Researcher: The target is phosphoribosylglycinamide formyltransferase, with this sequence: MPHPIMFSDDDPLLAKVRKVALGFPEAFEKVSHGRPAFFVSKMFVMYGGSVRPQTKGADYVQYPRSIMVKVDESDRRALEQDRRFFYPAYLGPSGWLGLDLAATKKVDWNEVTELIDASYRLVAPRKLLLRLDEA

The starting minibinder is: DERWRAAGRLGARLAEQHNGGFRVRLAITYFTFLMLRLGVPEEEIEERLDEARSSEEFVEAATELAARYAGRMSERDRREAEHVLERLRRAMAR

Co-folded model of the target and the binder:
Amino acid sequence: MPHPIMFSDDDPLLAKVRKVALGFPEAFEKVSHGRPAFFVSKMFVMYGGSVRPQTKGADYVQYPRSIMVKVDESDRRALEQDRRFFYPAYLGPSGWLGLDLAATKKVDWNEVTELIDASYRLVAPRKLLLRLDEA
Amino acid sequence: DERWRAAGRLGARLAEQHNGGFRVRLAITYFTFLMLRLGVPEEEIEERLDEARSSEEFVEAATELAARYAGRMSERDRREAEHVLERLRRAMAR
Repeated sequence: MPHPIMFSDDDPLLAKVRKVALGFPEAFEKVSHGRPAFFVSKMFVMYGGSVRPQTKGADYVQYPRSIMVKVDESDRRALEQDRRFFYPAYLGPSGWLGLDLAATKKVDWNEVTELIDASYRLVAPRKLLLRLDEA
Repeated sequence: DERWRAAGRLGARLAEQHNGGFRVRLAITYFTFLMLRLGVPEEEIEERLDEARSSEEFVEAATELAARYAGRMSERDRREAEHVLERLRRAMAR
């Protein structure tokens, strides 16, 4: 069964995430599990995520206005101290963290851009990283 | 939580002073958080790191500060401090 669509194309935060993510070499978007996901062969960003509930029987906690990014283990230790970040269901064990873009009144887009850049660099082929560094 | 926010303010300010990006900011923030958790006064962290005029001096200052308080560190704290200092060194070297 296909997943229900869990985002709106009218979401202004999504629009900005698209602008950043699609600016990377050979990046493309497709819907994955009902969410916008950004790939360069492997996924490096997903817009929206969820957390497993700690309370039995409860629904997964949804963060529809968030980004999920892969992070270096050292960055993960630091980012886990920041309450805006969450450990996403399914992707958390694979080294991903979510950043809740709705957690603050103003999003720091320099921060978001650097997080996406770091995630891209963890998955992209070396030839594309060389191109990125030449730009 | 209060420590993380305090560390974040210092990290943002010092990263900007050294023309550092997010990774420099994050590295300074985490280092500061670790020192605050060990009971180091925020003023002392700030004063020591503000003395640095270059990336090399900054890393030296952070390393010296961690060494000053090594006696408060568990084995886990020591490993974490070494890790975060190496991360800071790499971030500042750009």

Modeller: The structures and binding effects, however believable, are all computed rather than measured.

Researcher: The first round is E80K. In helix 5, the binder's Glu80 forms a salt bridge with the target's Arg77. What happens?

Modeller: The calculation disfavors it and finds no reliable pose. Lysine probably turns an attraction to Arg77 into repulsion.

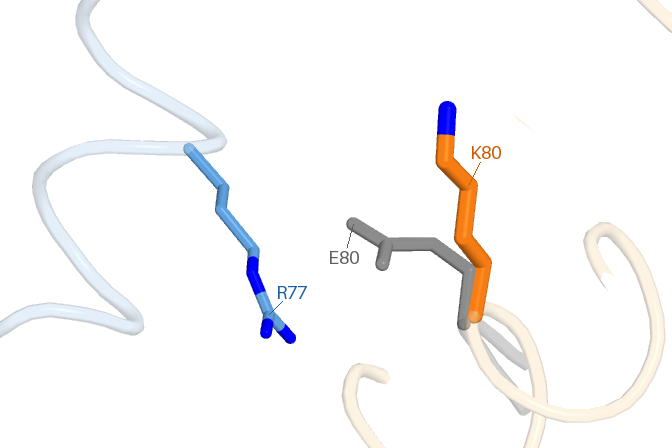
E80K overlaid on the earlier pose near Arg77, with the old side chain gray, the new one orange and target residues blue. These views use one predicted model apiece and draw its polar contacts as dashes; the text counts only contacts that most of the models share.

Researcher: What about L26K? Leu26, in binder helix 2, rests against the target's Asp75, Ala78 and Leu79.

Modeller: It underperforms in silico, and the placement becomes uncertain. Despite the nearby aspartate, Ala78 and Leu79 likely need a nonpolar partner.

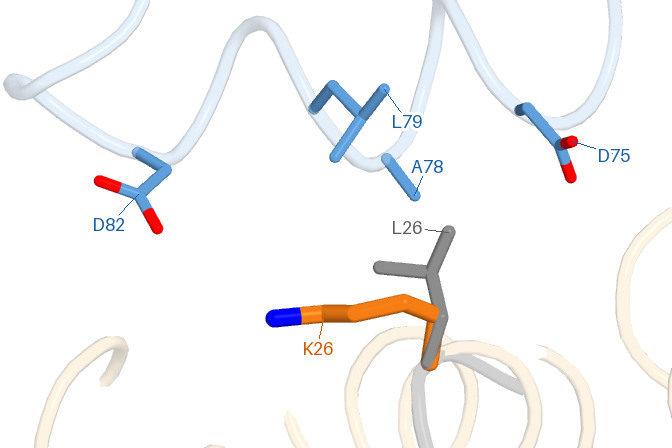
L26K overlaid on the earlier pose, with target Asp75, Ala78, Leu79 and Asp82.

Researcher: Next is F22A. Phe22, also in helix 2, lies against the target's Glu111, Glu114 and Leu115, and makes a backbone hydrogen bond to Glu114.

Modeller: This is disfavored by the calculation, with no dependable docking. Alanine is probably too small to cover that surface.

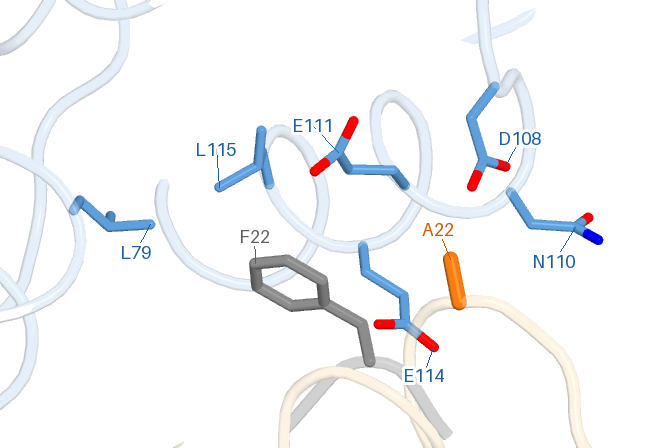
F22A with target Leu79, Glu111, Glu114 and Leu115.

Researcher: And F22N, replacing the same ring?

Modeller: Asparagine underperforms in silico and leaves the pose unsettled. A short polar amide presumably makes a poor neighbor for the target's Leu115.

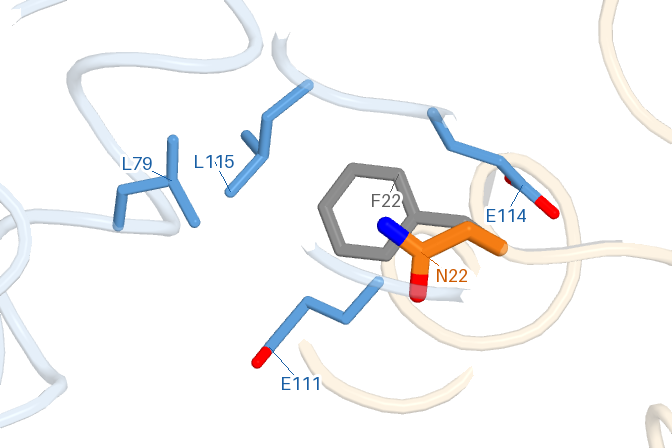
F22N overlaid on the earlier pose, with target Leu79, Glu111, Glu114 and Leu115.

Researcher: How about F22R, beside those two target glutamates?

Modeller: The calculation disfavors it, again without a trustworthy complex. Complementary charge apparently cannot replace hydrophobic packing here.

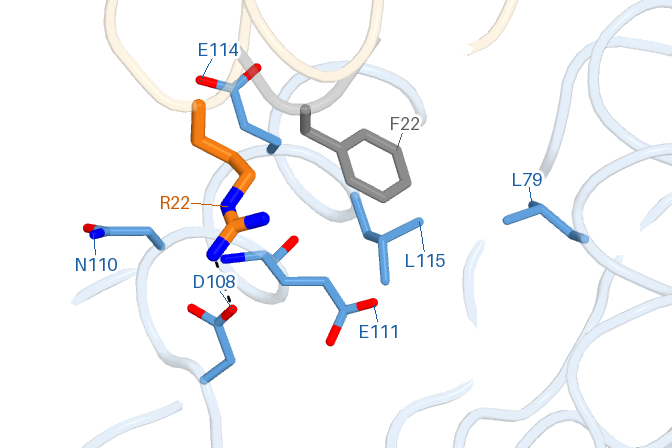
F22R with target Leu79, Glu111, Glu114 and Leu115.

Researcher: E80L changes the binder glutamate paired with the target's Arg77. How does it fare?

Modeller: It underperforms in silico, with no clear binding mode. Since neutral leucine loses as lysine does, the starting pose seems to need the salt bridge itself.

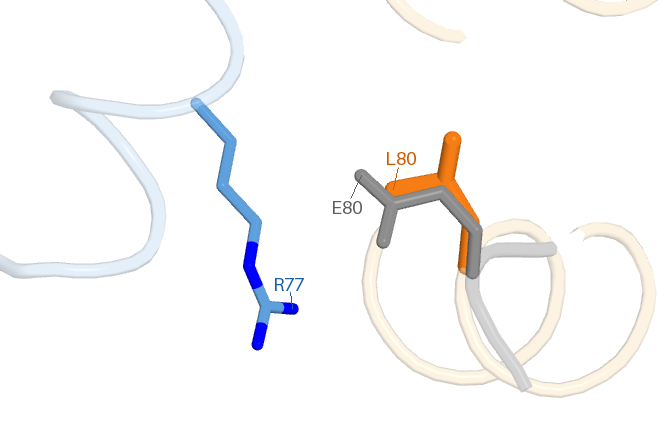
E80L overlaid on the earlier pose, with target Arg77.

Researcher: Now D1G. Asp1, in the binder's N-terminal loop, touches the target's Arg83 and forms a salt bridge with it.

Modeller: The calculation is indifferent, so the incumbent stays. Gly1 makes no lasting contact. The binder's Trp4 gains a hydrogen bond to target Asp82, while its Arg25 loses a salt bridge to target Glu111 and its Arg87 stops packing against target Asp75. The terminal ion pair looks dispensable.

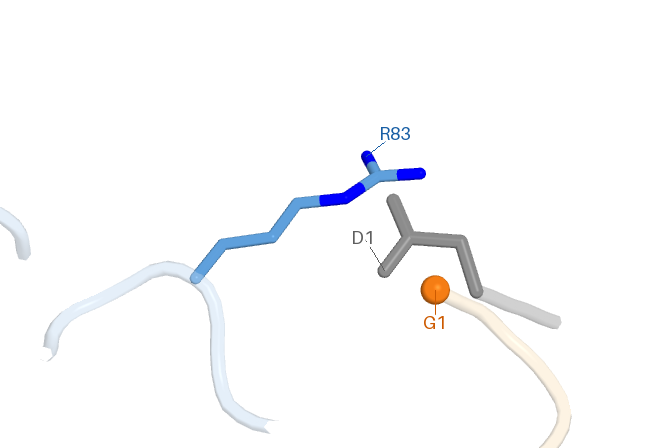
D1G with target Arg83.

Researcher: What of F33I? Phe33, in binder helix 2, leans on the target's Gln81.

Modeller: It is disfavored by the calculation, and no convincing pose emerges. Isoleucine may lack the ring's reach and flat face.

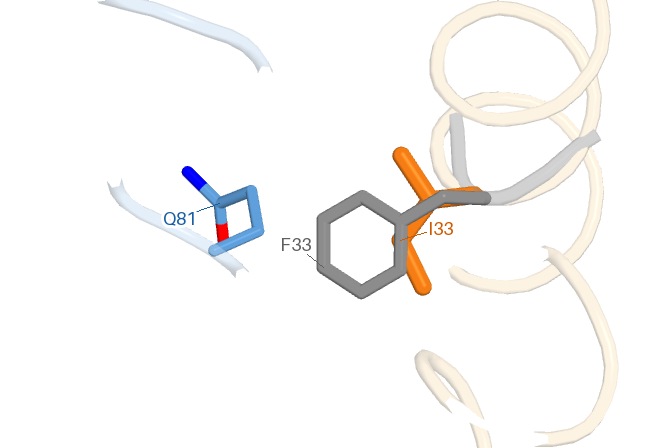
F33I overlaid on the earlier pose, with target Gln81.

Researcher: Then Y30R. Tyr30, on the same helix, sits against the target's Arg77 and Ala78.

Modeller: It outperforms in silico and becomes the incumbent. Arg30 packs against the target's Ser74 and Ala78 and forms a salt bridge with Asp75, a plausible source of the gain.

The pose also shifts. The binder's Trp4 trades target Asp82 for Arg77, and its Arg23 gains packing and a salt bridge with target Glu114. Phe22 loses its backbone hydrogen bond, and Arg25 its bridge to target Glu111.

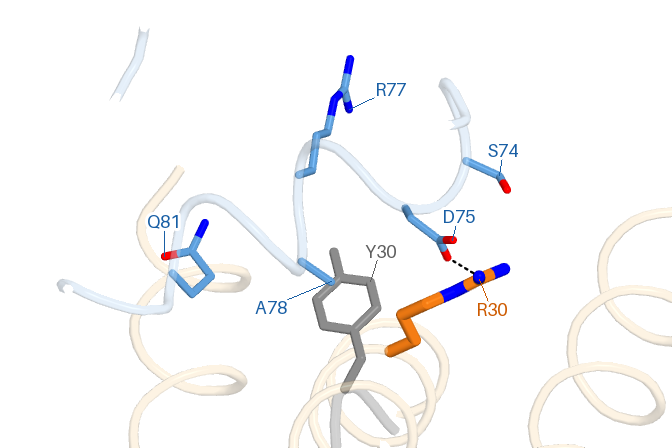
Y30R with target Ser74, Asp75, Arg77 and Ala78.

Researcher: On that background comes F22I. The binder's Phe22 now touches the target's Leu79, Glu111 and Leu115.

Modeller: The calculation favors it, and it carries forward alongside Y30R. Ile22 keeps those neighbors and adds target Glu114, though the binder's Arg23 loses its salt bridge there. A compact, branched hydrophobe probably fits between the two leucines better than a ring in this pose.

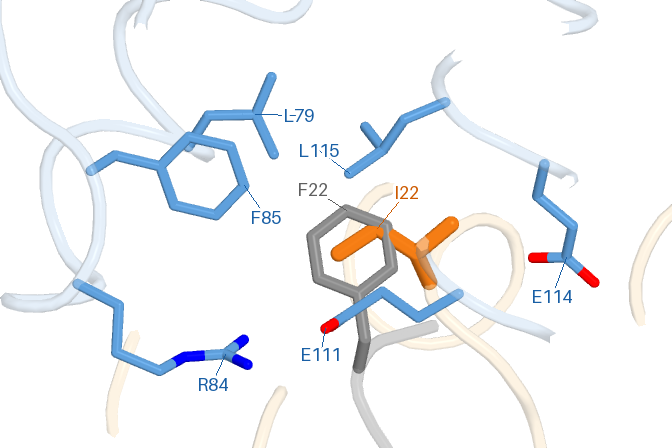
F22I with target Leu79, Glu111, Glu114 and Leu115.

Researcher: And L26I? The binder's Leu26 still contacts the target's Asp75, Ala78 and Leu79.

Modeller: It outperforms in silico by a wide margin and joins the incumbent. Ile26 touches Asp75 and Leu79 but no longer Ala78, so the contacts alone don't explain the gain. Branching closer to the backbone may give a snugger fit.

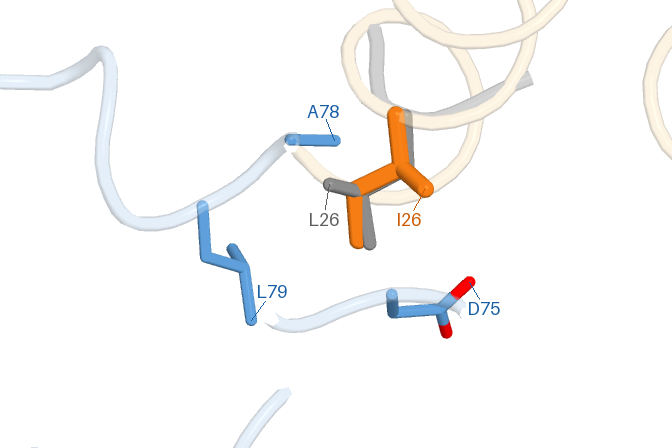
L26I with target Asp75, Ala78 and Leu79.

Researcher: Next, W4Q. Trp4, in binder helix 1, lies over the target's Arg77 and Ala78.

Modeller: The calculation strongly disfavors it. Gln4 leaves both and touches the target's Gln81 instead. The broad indole probably provides cover that a slim polar chain cannot.

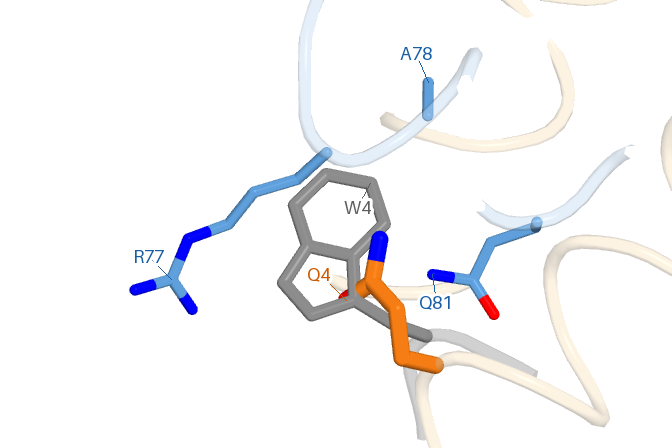
W4Q with target Arg77, Ala78 and Gln81.

Researcher: What about E47R? Glu47, in binder helix 3, has no persistent contact with the target.

Modeller: It performs about equally in silico and is not kept. Arg47 is likewise out of contact, which probably explains why reversing the charge matters little.

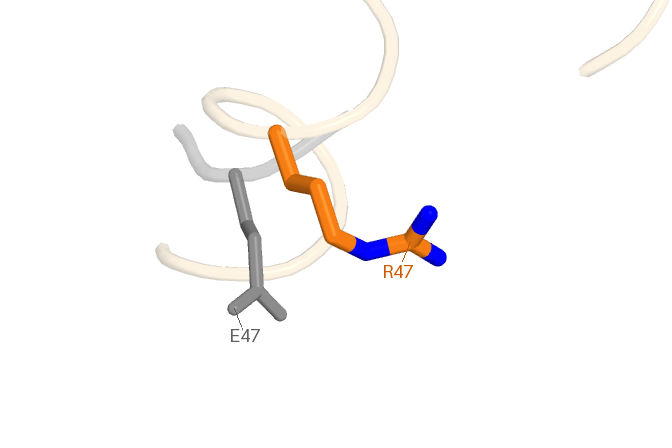
E47R, with no target residue near enough to draw.

Researcher: Now I26Y, where the binder's isoleucine meets the target's Asp75 and Leu79.

Modeller: It underperforms badly in silico. Tyr26 contacts the target's Ala78, Leu79 and Asp82, and hydrogen bonds to Asp82. However, it leaves Asp75, and the binder's Ile22 loses touch with Leu79. The bulky ring likely disrupts packing worth more than the new bond.

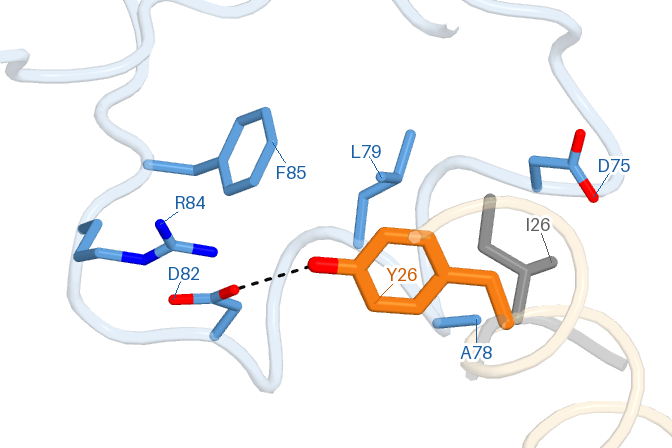
I26Y with target Asp75, Ala78, Leu79 and Asp82.

Researcher: How does R5H do? Arg5, in binder helix 1, only grazes the target's Gln81.

Modeller: The calculation sees essentially a tie, so Arg5 remains. Histidine brushes Gln81 just as lightly, suggesting a peripheral position.

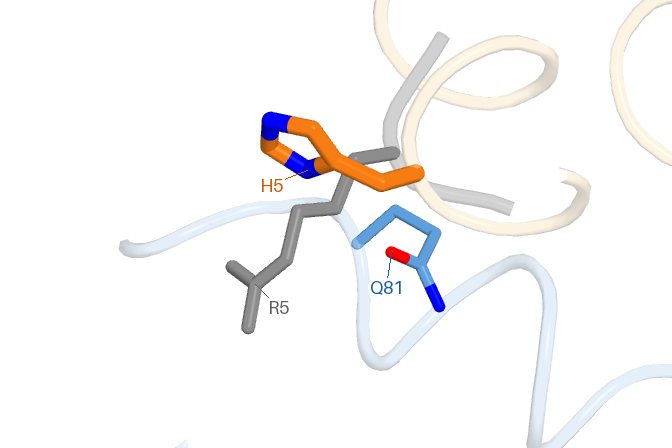
R5H with target Gln81.

Researcher: And W4Y, changing the binder's ring over the target's Arg77 and Ala78?

Modeller: It is heavily disfavored by the calculation. Tyr4 keeps both contacts and adds target Gln81. The binder's Asp1 also gains a salt bridge to Arg77, and its Ile26 reaches Ala78. These contacts don't account for the drop, though with the glutamine result they suggest that tryptophan's size and shape matter.

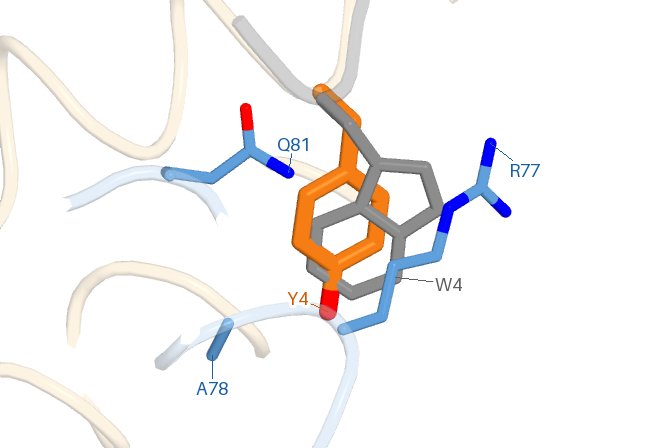
W4Y with target Arg77, Ala78 and Gln81.

Researcher: What about I22R? The binder's Ile22 nestles against the target's Leu79, Glu111, Glu114 and Leu115, with a backbone hydrogen bond to Glu114.

Modeller: It underperforms severely in silico. Arg22 still touches both leucines and forms a salt bridge with Glu114, but loses the packing against both glutamates. The backbone hydrogen bonds from binder positions 22 and 23 to Glu114 also vanish. As before, charge seems a poor substitute for a fitted hydrophobe.

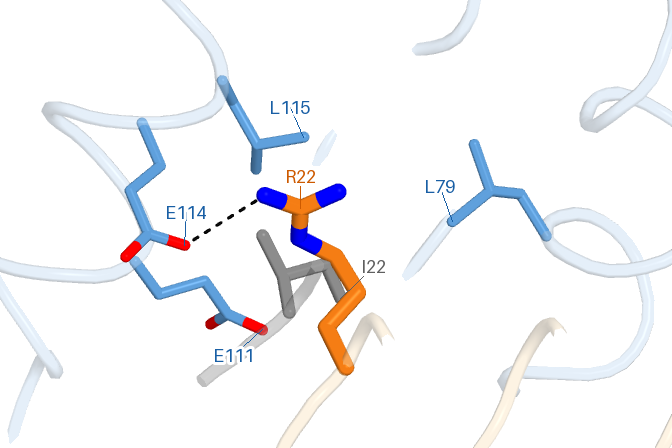
I22R with target Leu79, Glu111, Glu114 and Leu115.

Researcher: Then T29E. Thr29, in binder helix 2, rests on the target's Ala78.

Modeller: The calculation disfavors it sharply. Glu29 still touches Ala78, so no lost contact explains this. A carboxylate may be costly to bury against a methyl group on an already acidic surface.

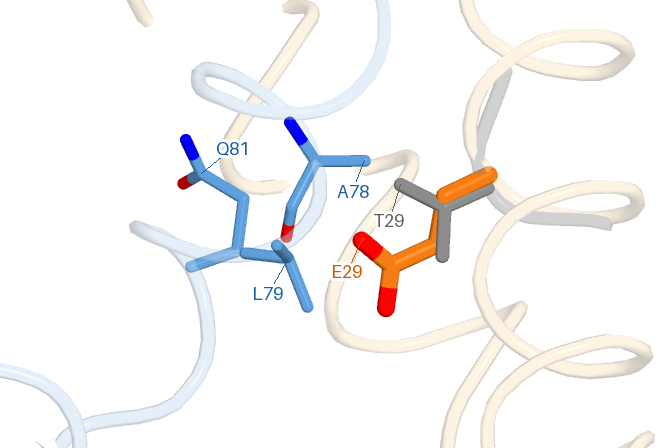
T29E with target Ala78, Leu79 and Gln81.

Researcher: And R30H? The binder's Arg30 packs against and hydrogen bonds to the target's Ser74, and forms a salt bridge with Asp75.

Modeller: It greatly underperforms in silico. His30 makes only a hydrogen bond to the backbone of Ser74. Shorter and mostly neutral, it probably cannot replace arginine's pairing with Asp75.

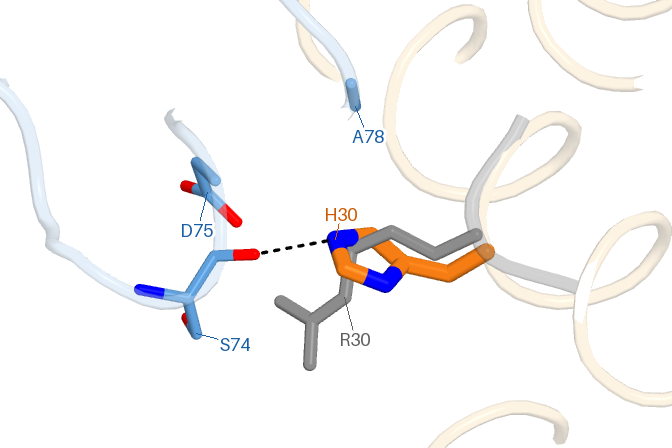
R30H with target Ser74, Asp75 and Ala78.

Researcher: Which design comes out best overall?

Modeller: The incumbent carrying Y30R, F22I and L26I, which the calculation favors far above the start, with a confidently predicted interface. Its sequence is: DERWRAAGRLGARLAEQHNGGIRVRIAITRFTFLMLRLGVPEEEIEERLDEARSSEEFVEAATELAARYAGRMSERDRREAEHVLERLRRAMAR

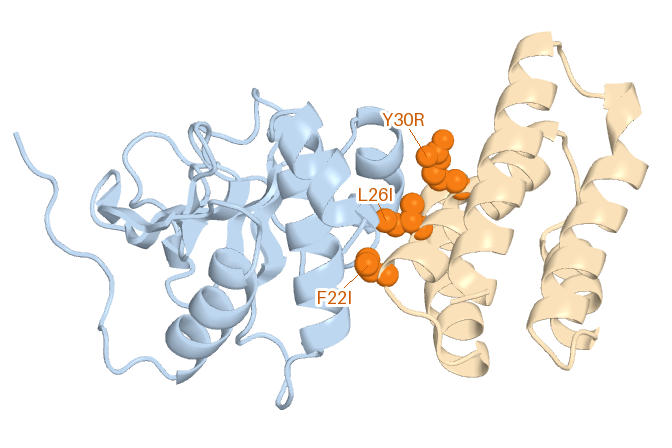
The final complex, with the target pale blue, the binder pale orange and the side chains changed from the start as orange spheres.

Researcher: What does this target want from a binder?

Modeller: The predictions favor a hydrophobic center with charged partners around it, mostly on binder helix 2. Isoleucines at 22 and 26 share the target's Leu79, with Ile22 also covering Leu115. Arginine at 30 engages the target's Ser74 and Asp75. Tryptophan at 4 covers the target's Arg77 and Ala78, and a small, uncharged threonine at 29 also suits Ala78.

Around these, binder Arg23, Arg25 and Arg87 pair with target Asp117, Asp82 and Asp75 respectively, although Arg25 also lies near the like-charged target Arg84. No edit tests those three. The binder's Glu80 and Phe33 matter in the starting pose but are not among the final contacts, while positions 1, 5 and 47 tolerate the edits tried.

The predictions argue against tiny, polar or charged side chains at 22, lysine or tyrosine at 26, smaller replacements for Trp4, glutamate at 29 and histidine at 30. An added salt bridge or hydrogen bond is not expected to help binding when it comes at the cost of the central packing.